# Side-chain substitutions in a minibinder against AseR

Target, the bacterial HTH-type transcriptional repressor AseR: MAHITFTETVTIHQALSDPLRILIMRLLMERELCVCELVRALEEPQYKVSRHLAVLKNAGLVRDWREGTWMHYELAPTLPETWMAALRALMAVWDTQTEIQATLWRLHQRADRKPGEAVGCCKE

Starting binder, 86 residues: SALAAVAYAIAVFLPRLFEEILRRTSDGSLRKILLTAKAAVQKQMQQAREVNKLWKEVEKKGGNSPEVKKERAELRAKQRAILRGA

Computed backbone of the complex, before any changes:
Amino acid sequence: MAHITFTETVTIHQALSDPLRILIMRLLMERELCVCELVRALEEPQYKVSRHLAVLKNAGLVRDWREGTWMHYELAPTLPETWMAALRALMAVWDTQTEIQATLWRLHQRADRKPGEAVGCCKE
Amino acid sequence: SALAAVAYAIAVFLPRLFEEILRRTSDGSLRKILLTAKAAVQKQMQQAREVNKLWKEVEKKGGNSPEVKKERAELRAKQRAILRGA
């Protein structure tokens, strides 16, 4: 819908030029996630994850939204169609990497949440 | 397949190279794979444009009524399906 400028395209490429930000993007392609879920899967400190989320948000790749007291992150709702196609292609490339596979495995371990474990995460 | 995924990636990232490969390919089975990848990219872009239009309409409504929340959840599911090639 919106015409993406060359400058905006460069900003997206810069945002994706970081190992942690690639991992974050791949996780958010699975589903919307809270910061605690990202921290657990990435095994990185919350302040670092939050800083990288801010970079992705500034590039227009992700957004935050609130449900009750919990902050969620997701892929931007109106990603340009060209970047939707690019992300699908990148996913195929990224998924060959051991680092990506391990991070996805850790995310999916949360599906077997133990009784008594909080459903929501700590929000900033 | 691996070959189909590679063809899709070339169609997305290197469209001029993709068209040159397609133009030079006369082998029926490889040509079919290339044409399938081209169609898949076009379909995904069309689906993404449709979802983007609907997101704009939902965000103009704003708020967190049960109806708006349901519409957002449906659009999130559609976005994920597009990324997975569904």
């Amino acid at each position: 819908m919106a015409h993406i400028t060359f400058t905006e395209t460069v900003t997206i490429h810069q945002a994706l030029s970081d190992p942690l930000r690639i991992l974050i993007m791949r996780l958010l392609m699975e589903r919307e996630l809270c910061v605690c879920e990202l921290v657990r899967a990435l095994e990185e400190p919350q302040y670092k994850v939050s800083r990288h989320l801010a970079v992705l948000k500034n590039a227009g790749l992700v957004r935050d939204w609130r449900e009750g007291t919990w902050m969620h992150y997701e892929l931007a709702p109106t990603l340009p169609e060209t970047w939707m196609a690019a992300l699908r292609a990148l996913m195929a490339v990224w998924d060959t990497q051991t680092e990506i596979q391990a991070t996805l495995w850790r995310l999916h371990q949360r599906a077997d949440r133990k009784p008594g474990e909080a459903v929501g995460c700590c929000k900033e | 397949s691996a070959l189909a995924a590679v063809a899709y990636a070339i169609a997305v990232f290197l469209p001029r190279l993709f068209e040159e490969i397609l133009r030079r390919t006369s082998d029926g089975s490889l040509r079919k794979i290339l044409l399938t990848a081209k169609a898949a990219v076009q379909k995904q872009m069309q689906q993404a444009r449709e979802v983007n239009k609907l997101w704009k309409e939902v965000e103009k409504k704003g708020g967190n009524s049960p109806e708006v929340k349901k519409e957002r959840a449906e659009l999130r599911a559609k976005q994920r399906a597009i990324l997975r090639g569904a």

The site centred on a target helix bearing Met84, Ala85, Ala86 and Ala89, the loop preceding it, and a charged flank including Glu32, Arg63 and Glu74. The binder met it with helices 1, 3 and 4. Nothing here was measured; all structures and outcomes were predicted.

Each variant was built on and compared with the reference, the best design up to that point. Residues belong to the binder unless attributed to the target.

## 1. Arg72 to Lys and Arg80 to Met

In helix 4, Arg72 sat near the like-charged target Arg63, while Arg80 lay against target Arg31 and formed a salt bridge with target Glu32. After these substitutions, the binder was predicted to hold on more loosely than the reference. It could not be placed reliably, so blaming the loss of Arg80's charge is only a guess.

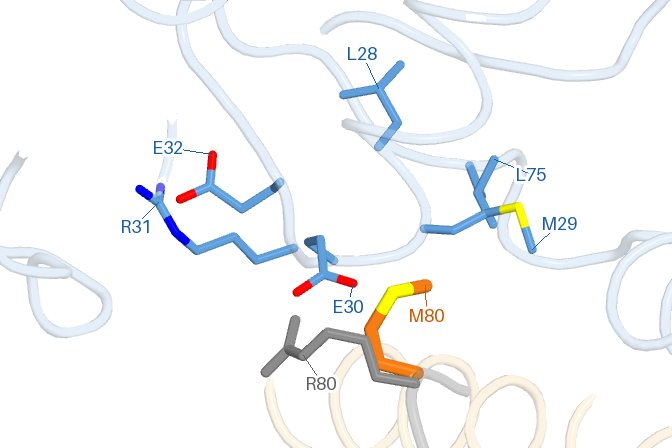
Arg80 (gray) to Met (orange), with target residues including Arg31 and Glu32 in blue. Throughout, dashed lines are the polar contacts of just the one model drawn; the text follows the consensus of the predictions, so the two can differ.

## 2. Gln44 to Met and Ala73 to Glu

Gln44, in helix 3, hydrogen-bonded to the backbone of target Met84 and touched target Ala85 and Arg88; Ala73, in helix 4, had no steady partner. Computed binding was tighter, and this became the reference. Met44 packed against the same target residues, while Glu73 only grazed target Pro115. Nonpolar packing may have outweighed the lost hydrogen bond, though neither substitution was tested alone.

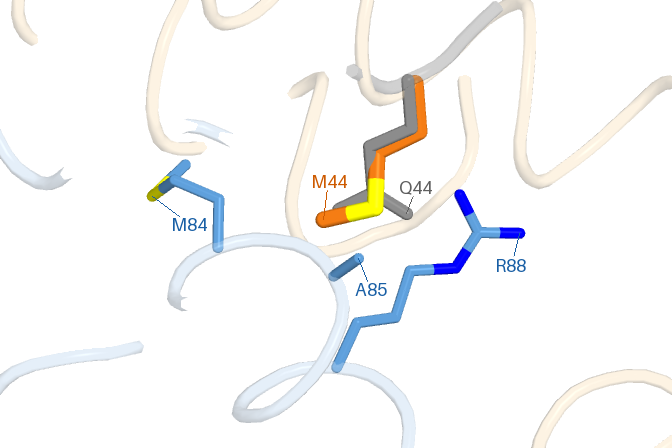
Gln44 to Met, beside target Met84, Ala85 and Arg88.

## 3. Glu59 to Gln

Glu59, in helix 3, formed a salt bridge with target Arg63. The variant's predicted binding was judged worse than the reference's. Gln59 kept no steady contact. Glutamine is about the size of glutamate but neutral, so the charge probably mattered.

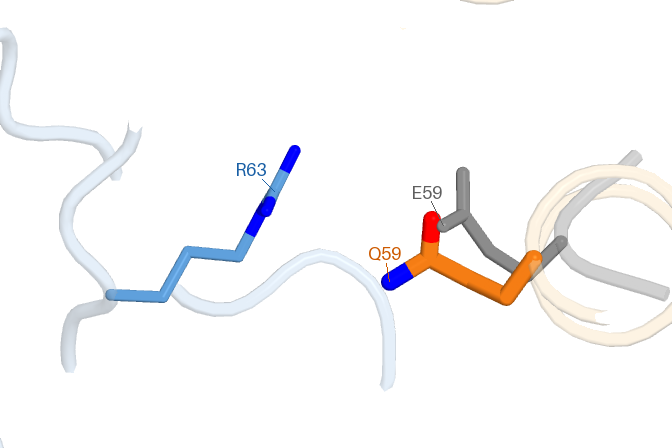
Glu59 to Gln, with target Arg63.

## 4. Phe13 to Glu and Gln79 to Glu

Phe13, in helix 1, covered target Ala86, Ala89 and Leu90, and Gln79, in helix 4, rested on target Met84. With both replaced, the modelled grip was far looser, and no dependable pose emerged. Burying carboxylates against nonpolar surface is costly, and either substitution could have incurred that penalty.

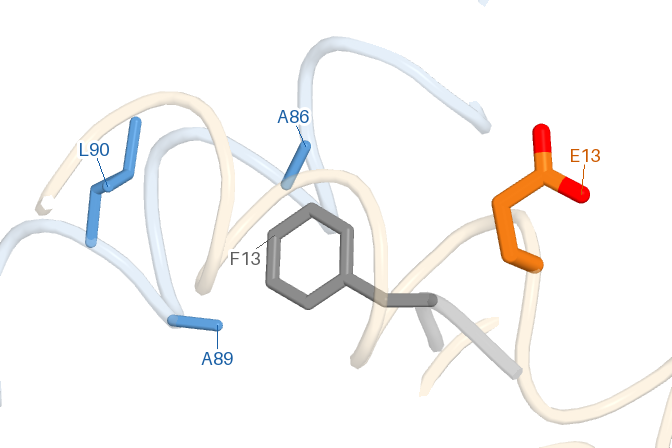
Phe13 to Glu, with target Ala86, Ala89 and Leu90.

## 5. Ala48 to Thr

Ala48, in helix 3, sat against target Glu81 and Met84. The calculation gave tighter binding, and Thr48 was carried forward. Its partners were unchanged, so the somewhat larger side chain may simply have filled the space better.

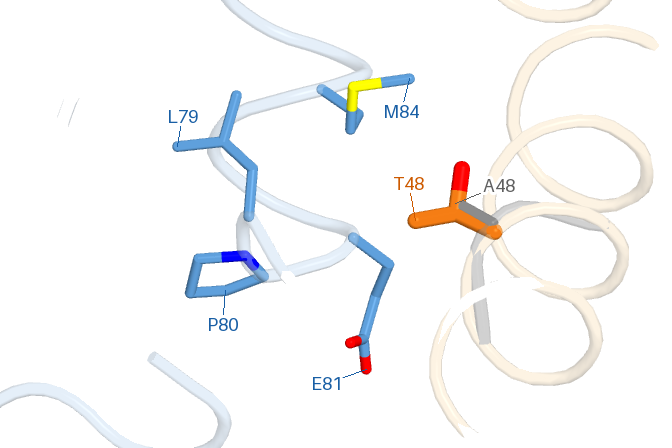
Ala48 to Thr, near target Glu81 and Met84.

## 6. Tyr8 to Asp

Tyr8, in helix 1, lay across target Arg88 and Ala89 and hydrogen-bonded to the backbone of target Ala85. Against the reference, this variant was predicted to bind worse. Asp8 made no lasting contact, and Glu73 lost touch with target Pro115. A short acid apparently could not replace the ring's packing, even with an arginine nearby.

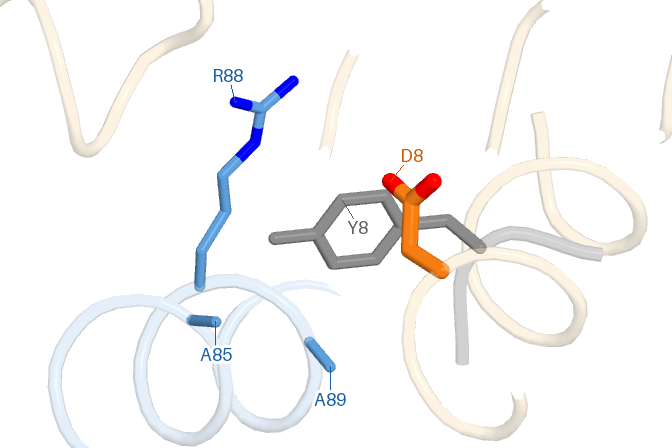
Tyr8 to Asp, with target Ala85, Arg88 and Ala89.

## 7. Trp55 to Leu

Trp55, in helix 3, both leaned on target Pro77 and hydrogen-bonded to its backbone. After the substitution, the binder was expected to hold on far more loosely. Leu55 hardly reached the proline, probably because it lacks the indole's breadth and NH donor. Other contacts shifted too: Arg76 left target Trp65, and Gln79 moved its hydrogen bond from the backbone of target Ala76 to that of target Pro77.

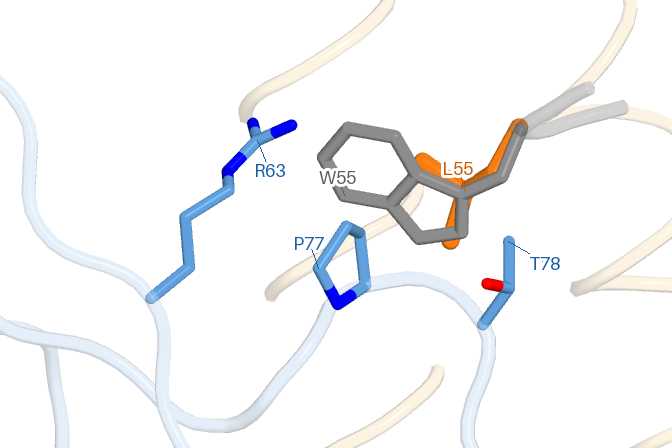
Trp55 to Leu, near target Arg63, Pro77 and Thr78.

## 8. Arg16 to Glu

Arg16, in helix 2, had no steady contact with the target. Binding was computed to be tighter, making this the reference. Glu16 found no partner either, and some contacts elsewhere disappeared, including Tyr8's hydrogen bond. The contacts did not explain the gain.

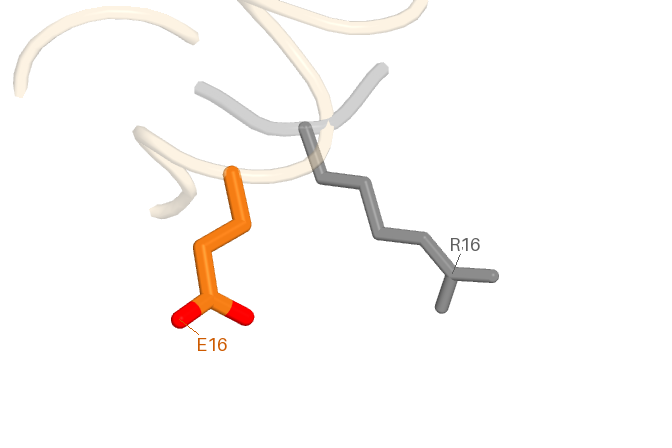
Arg16 to Glu, with no target residue close enough to draw.

## 9. Asn52 to Phe and Arg72 to Met

Asn52, in helix 3, touched target Thr78 and hydrogen-bonded to the backbone of target Leu79; Arg72 was still near target Arg63. This variant's predicted binding was far worse. Phe52 kept the packing but lost the hydrogen bond, Met72 had no steady partner, and Trp55 came away from target Thr78. Disturbing the grip on that loop may have outweighed any relief of charge repulsion, but the two effects could not be separated.

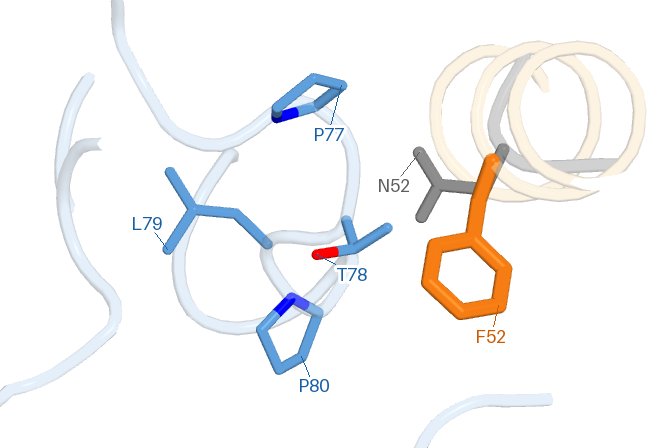
Asn52 to Phe, beside target Pro77 through Pro80.

## 10. Tyr8 to Phe and Met44 to Gln

Tyr8 rested on target Arg88 and Ala89, and Met44 on target Met84, Ala85 and Arg88. Together, the substitutions loosened the predicted hold. Phe8 preserved the ring's contacts. Gln44 hydrogen-bonded to target Arg88 and the target Met84 backbone, but packed only against the arginine. This again suggested, without isolating it, that nonpolar packing suited position 44.

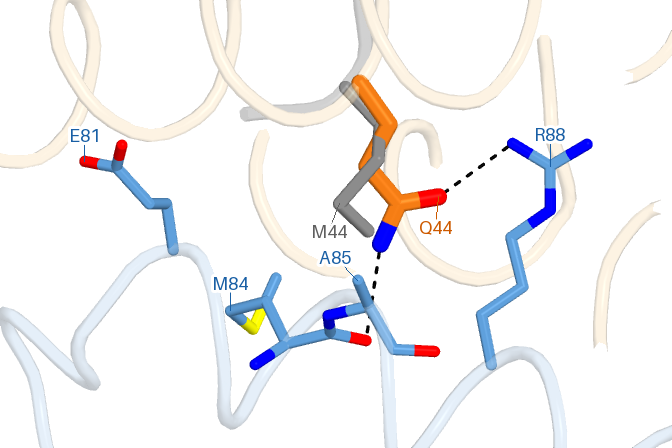
Met44 to Gln, near target Met84, Ala85 and Arg88.

## 11. Pro15 to Leu

Pro15, in helix 2, lay against target His3. Computed binding was far weaker, and the variant had no trustworthy pose. Proline restricts the backbone, so it may have set the geometry between helices 1 and 2 as well as providing a contact.

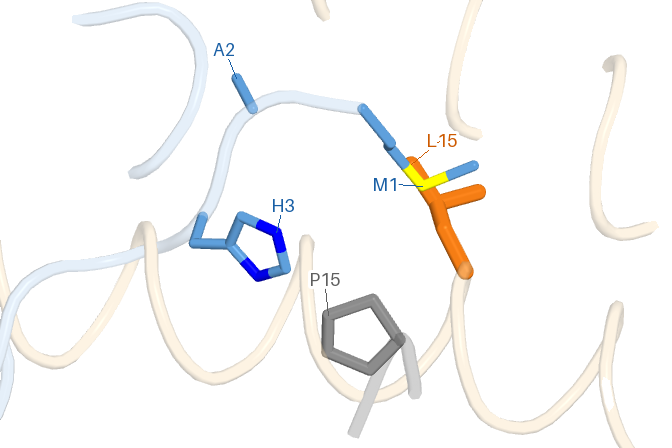
Pro15 to Leu, laid onto the reference's pose, with target Met1, Ala2 and His3.

## 12. Lys56 to Leu

Lys56, in helix 3, only brushed target Thr78. Compared with the reference, the variant was modelled as binding worse. Leu56 actually packed against that threonine, so the contacts left the loss unexplained.

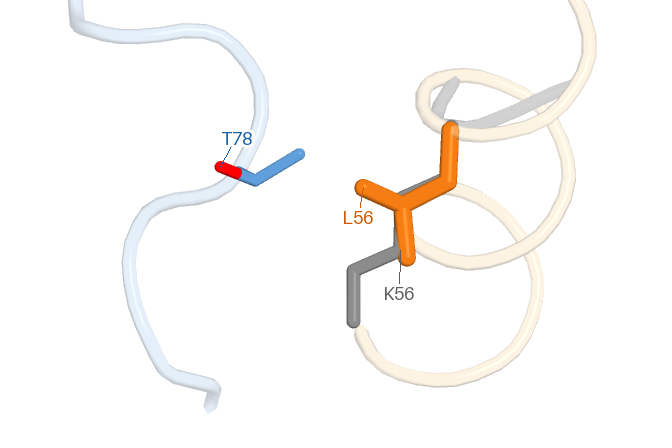
Lys56 to Leu, beside target Thr78.

## 13. Tyr8 to Gln

The Tyr8 ring covered target Arg88 and Ala89. With glutamine there, the binder was predicted to hold on less tightly. Gln8 just grazed the arginine, although Met45 gained contact with target Ala85. As with aspartate, losing the broad aromatic face was the likely cost.

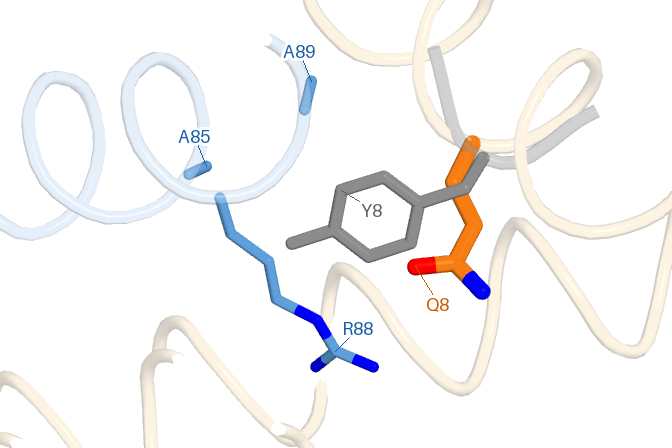
Tyr8 to Gln, with target Ala85, Arg88 and Ala89.

## 14. Tyr8 to Phe and Ala11 to Val

In helix 1, Tyr8 lay on target Arg88 and Ala89, while Ala11 skimmed target Met1. The pair gave tighter computed binding and entered the reference. Phe8 kept the ring's partners, Val11 still only skimmed the methionine, and Arg84 lost its salt bridge with target Glu30. The tyrosine hydroxyl seemed dispensable here, but the contacts did not reveal which substitution helped, or why.

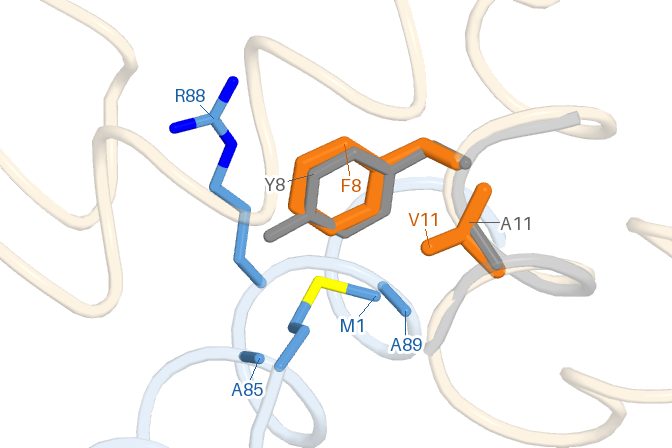
Tyr8 to Phe and Ala11 to Val, with target Met1, Ala85, Arg88 and Ala89.

## 15. Met44 to Trp and Trp55 to Leu

Met44 contacted target Met84, Ala85 and Arg88; Trp55 covered target Pro77 and Thr78 and hydrogen-bonded to the proline's backbone. The variant's predicted binding was judged far worse, and its placement was uncertain. Leu55 had already caused a large predicted loss alone, so this said little about Trp44.

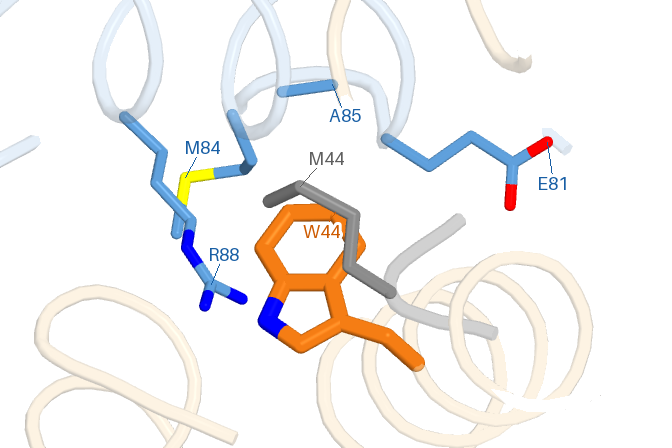
Met44 to Trp, with target Glu81, Met84, Ala85 and Arg88.

## 16. Phe8 to Ile

Phe8 sat against target Arg88 and Ala89. After the substitution, the modelled hold was looser. Ile8 scarcely reached the arginine, though Phe13 picked up target Leu90. Hydrophobicity alone seemed insufficient without the reach and flat face of a ring.

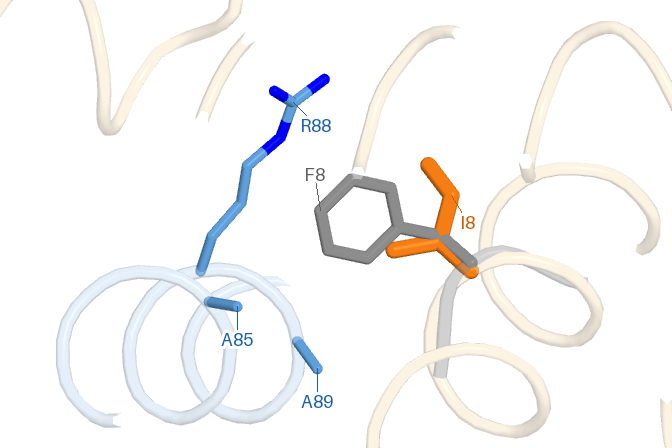
Phe8 to Ile, near target Ala85, Arg88 and Ala89.

## 17. Lys56 to Gln

Lys56 made only glancing contact with target Thr78. Computed binding was essentially unaltered, and the reference stayed. Gln56 touched the threonine just as lightly. Taken with the leucine variant, this hinted that polarity mattered more here than positive charge.

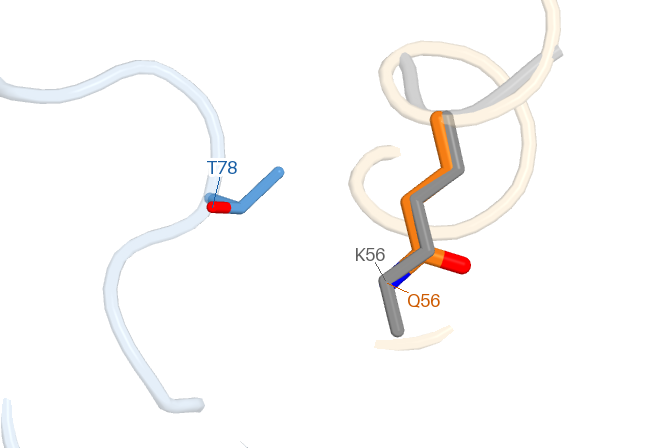
Lys56 to Gln, beside target Thr78.

## The best design and what this target wants

Variant 14 was the best overall, with a confidently modelled interface and far better predicted binding than the start. It carried Tyr8 to Phe, Ala11 to Val, Arg16 to Glu, Gln44 to Met, Ala48 to Thr and Ala73 to Glu.

Final binder: SALAAVAFAIVVFLPELFEEILRRTSDGSLRKILLTAKAAVQKMMQQTREVNKLWKEVEKKGGNSPEVKKEREELRAKQRAILRGA

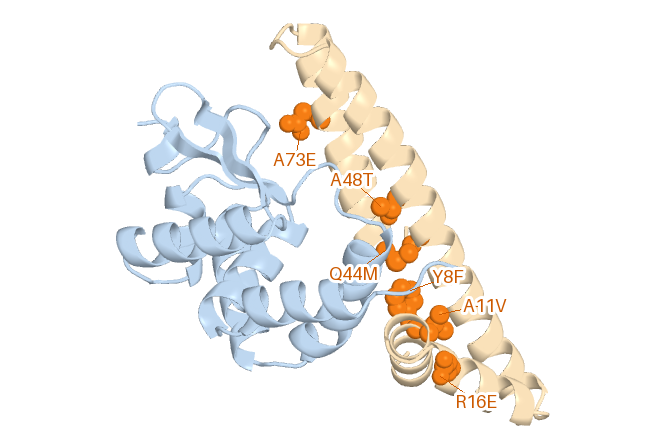
The final complex, with the target pale blue, the binder pale orange and the substituted side chains as orange spheres.

Over the target helix, the predictions favored close, largely nonpolar packing: an aromatic ring at position 8, threonine over alanine at 48 and, on evidence from paired substitutions only, Phe13 and Met44. Along the target loop, they favored side chains that both pack and donate a hydrogen bond to its backbone, clearly Trp55 and probably Asn52. They also favored keeping Pro15 and an acid at 59 opposite target Arg63, and preferred glutamate to arginine at 16 for no visible reason.

The predictions argued against aspartate, glutamine or isoleucine at 8 and leucine at 15, 55 or 56. More tentatively, they argued against removing the Arg80 salt bridge or placing acids against the target's nonpolar patch.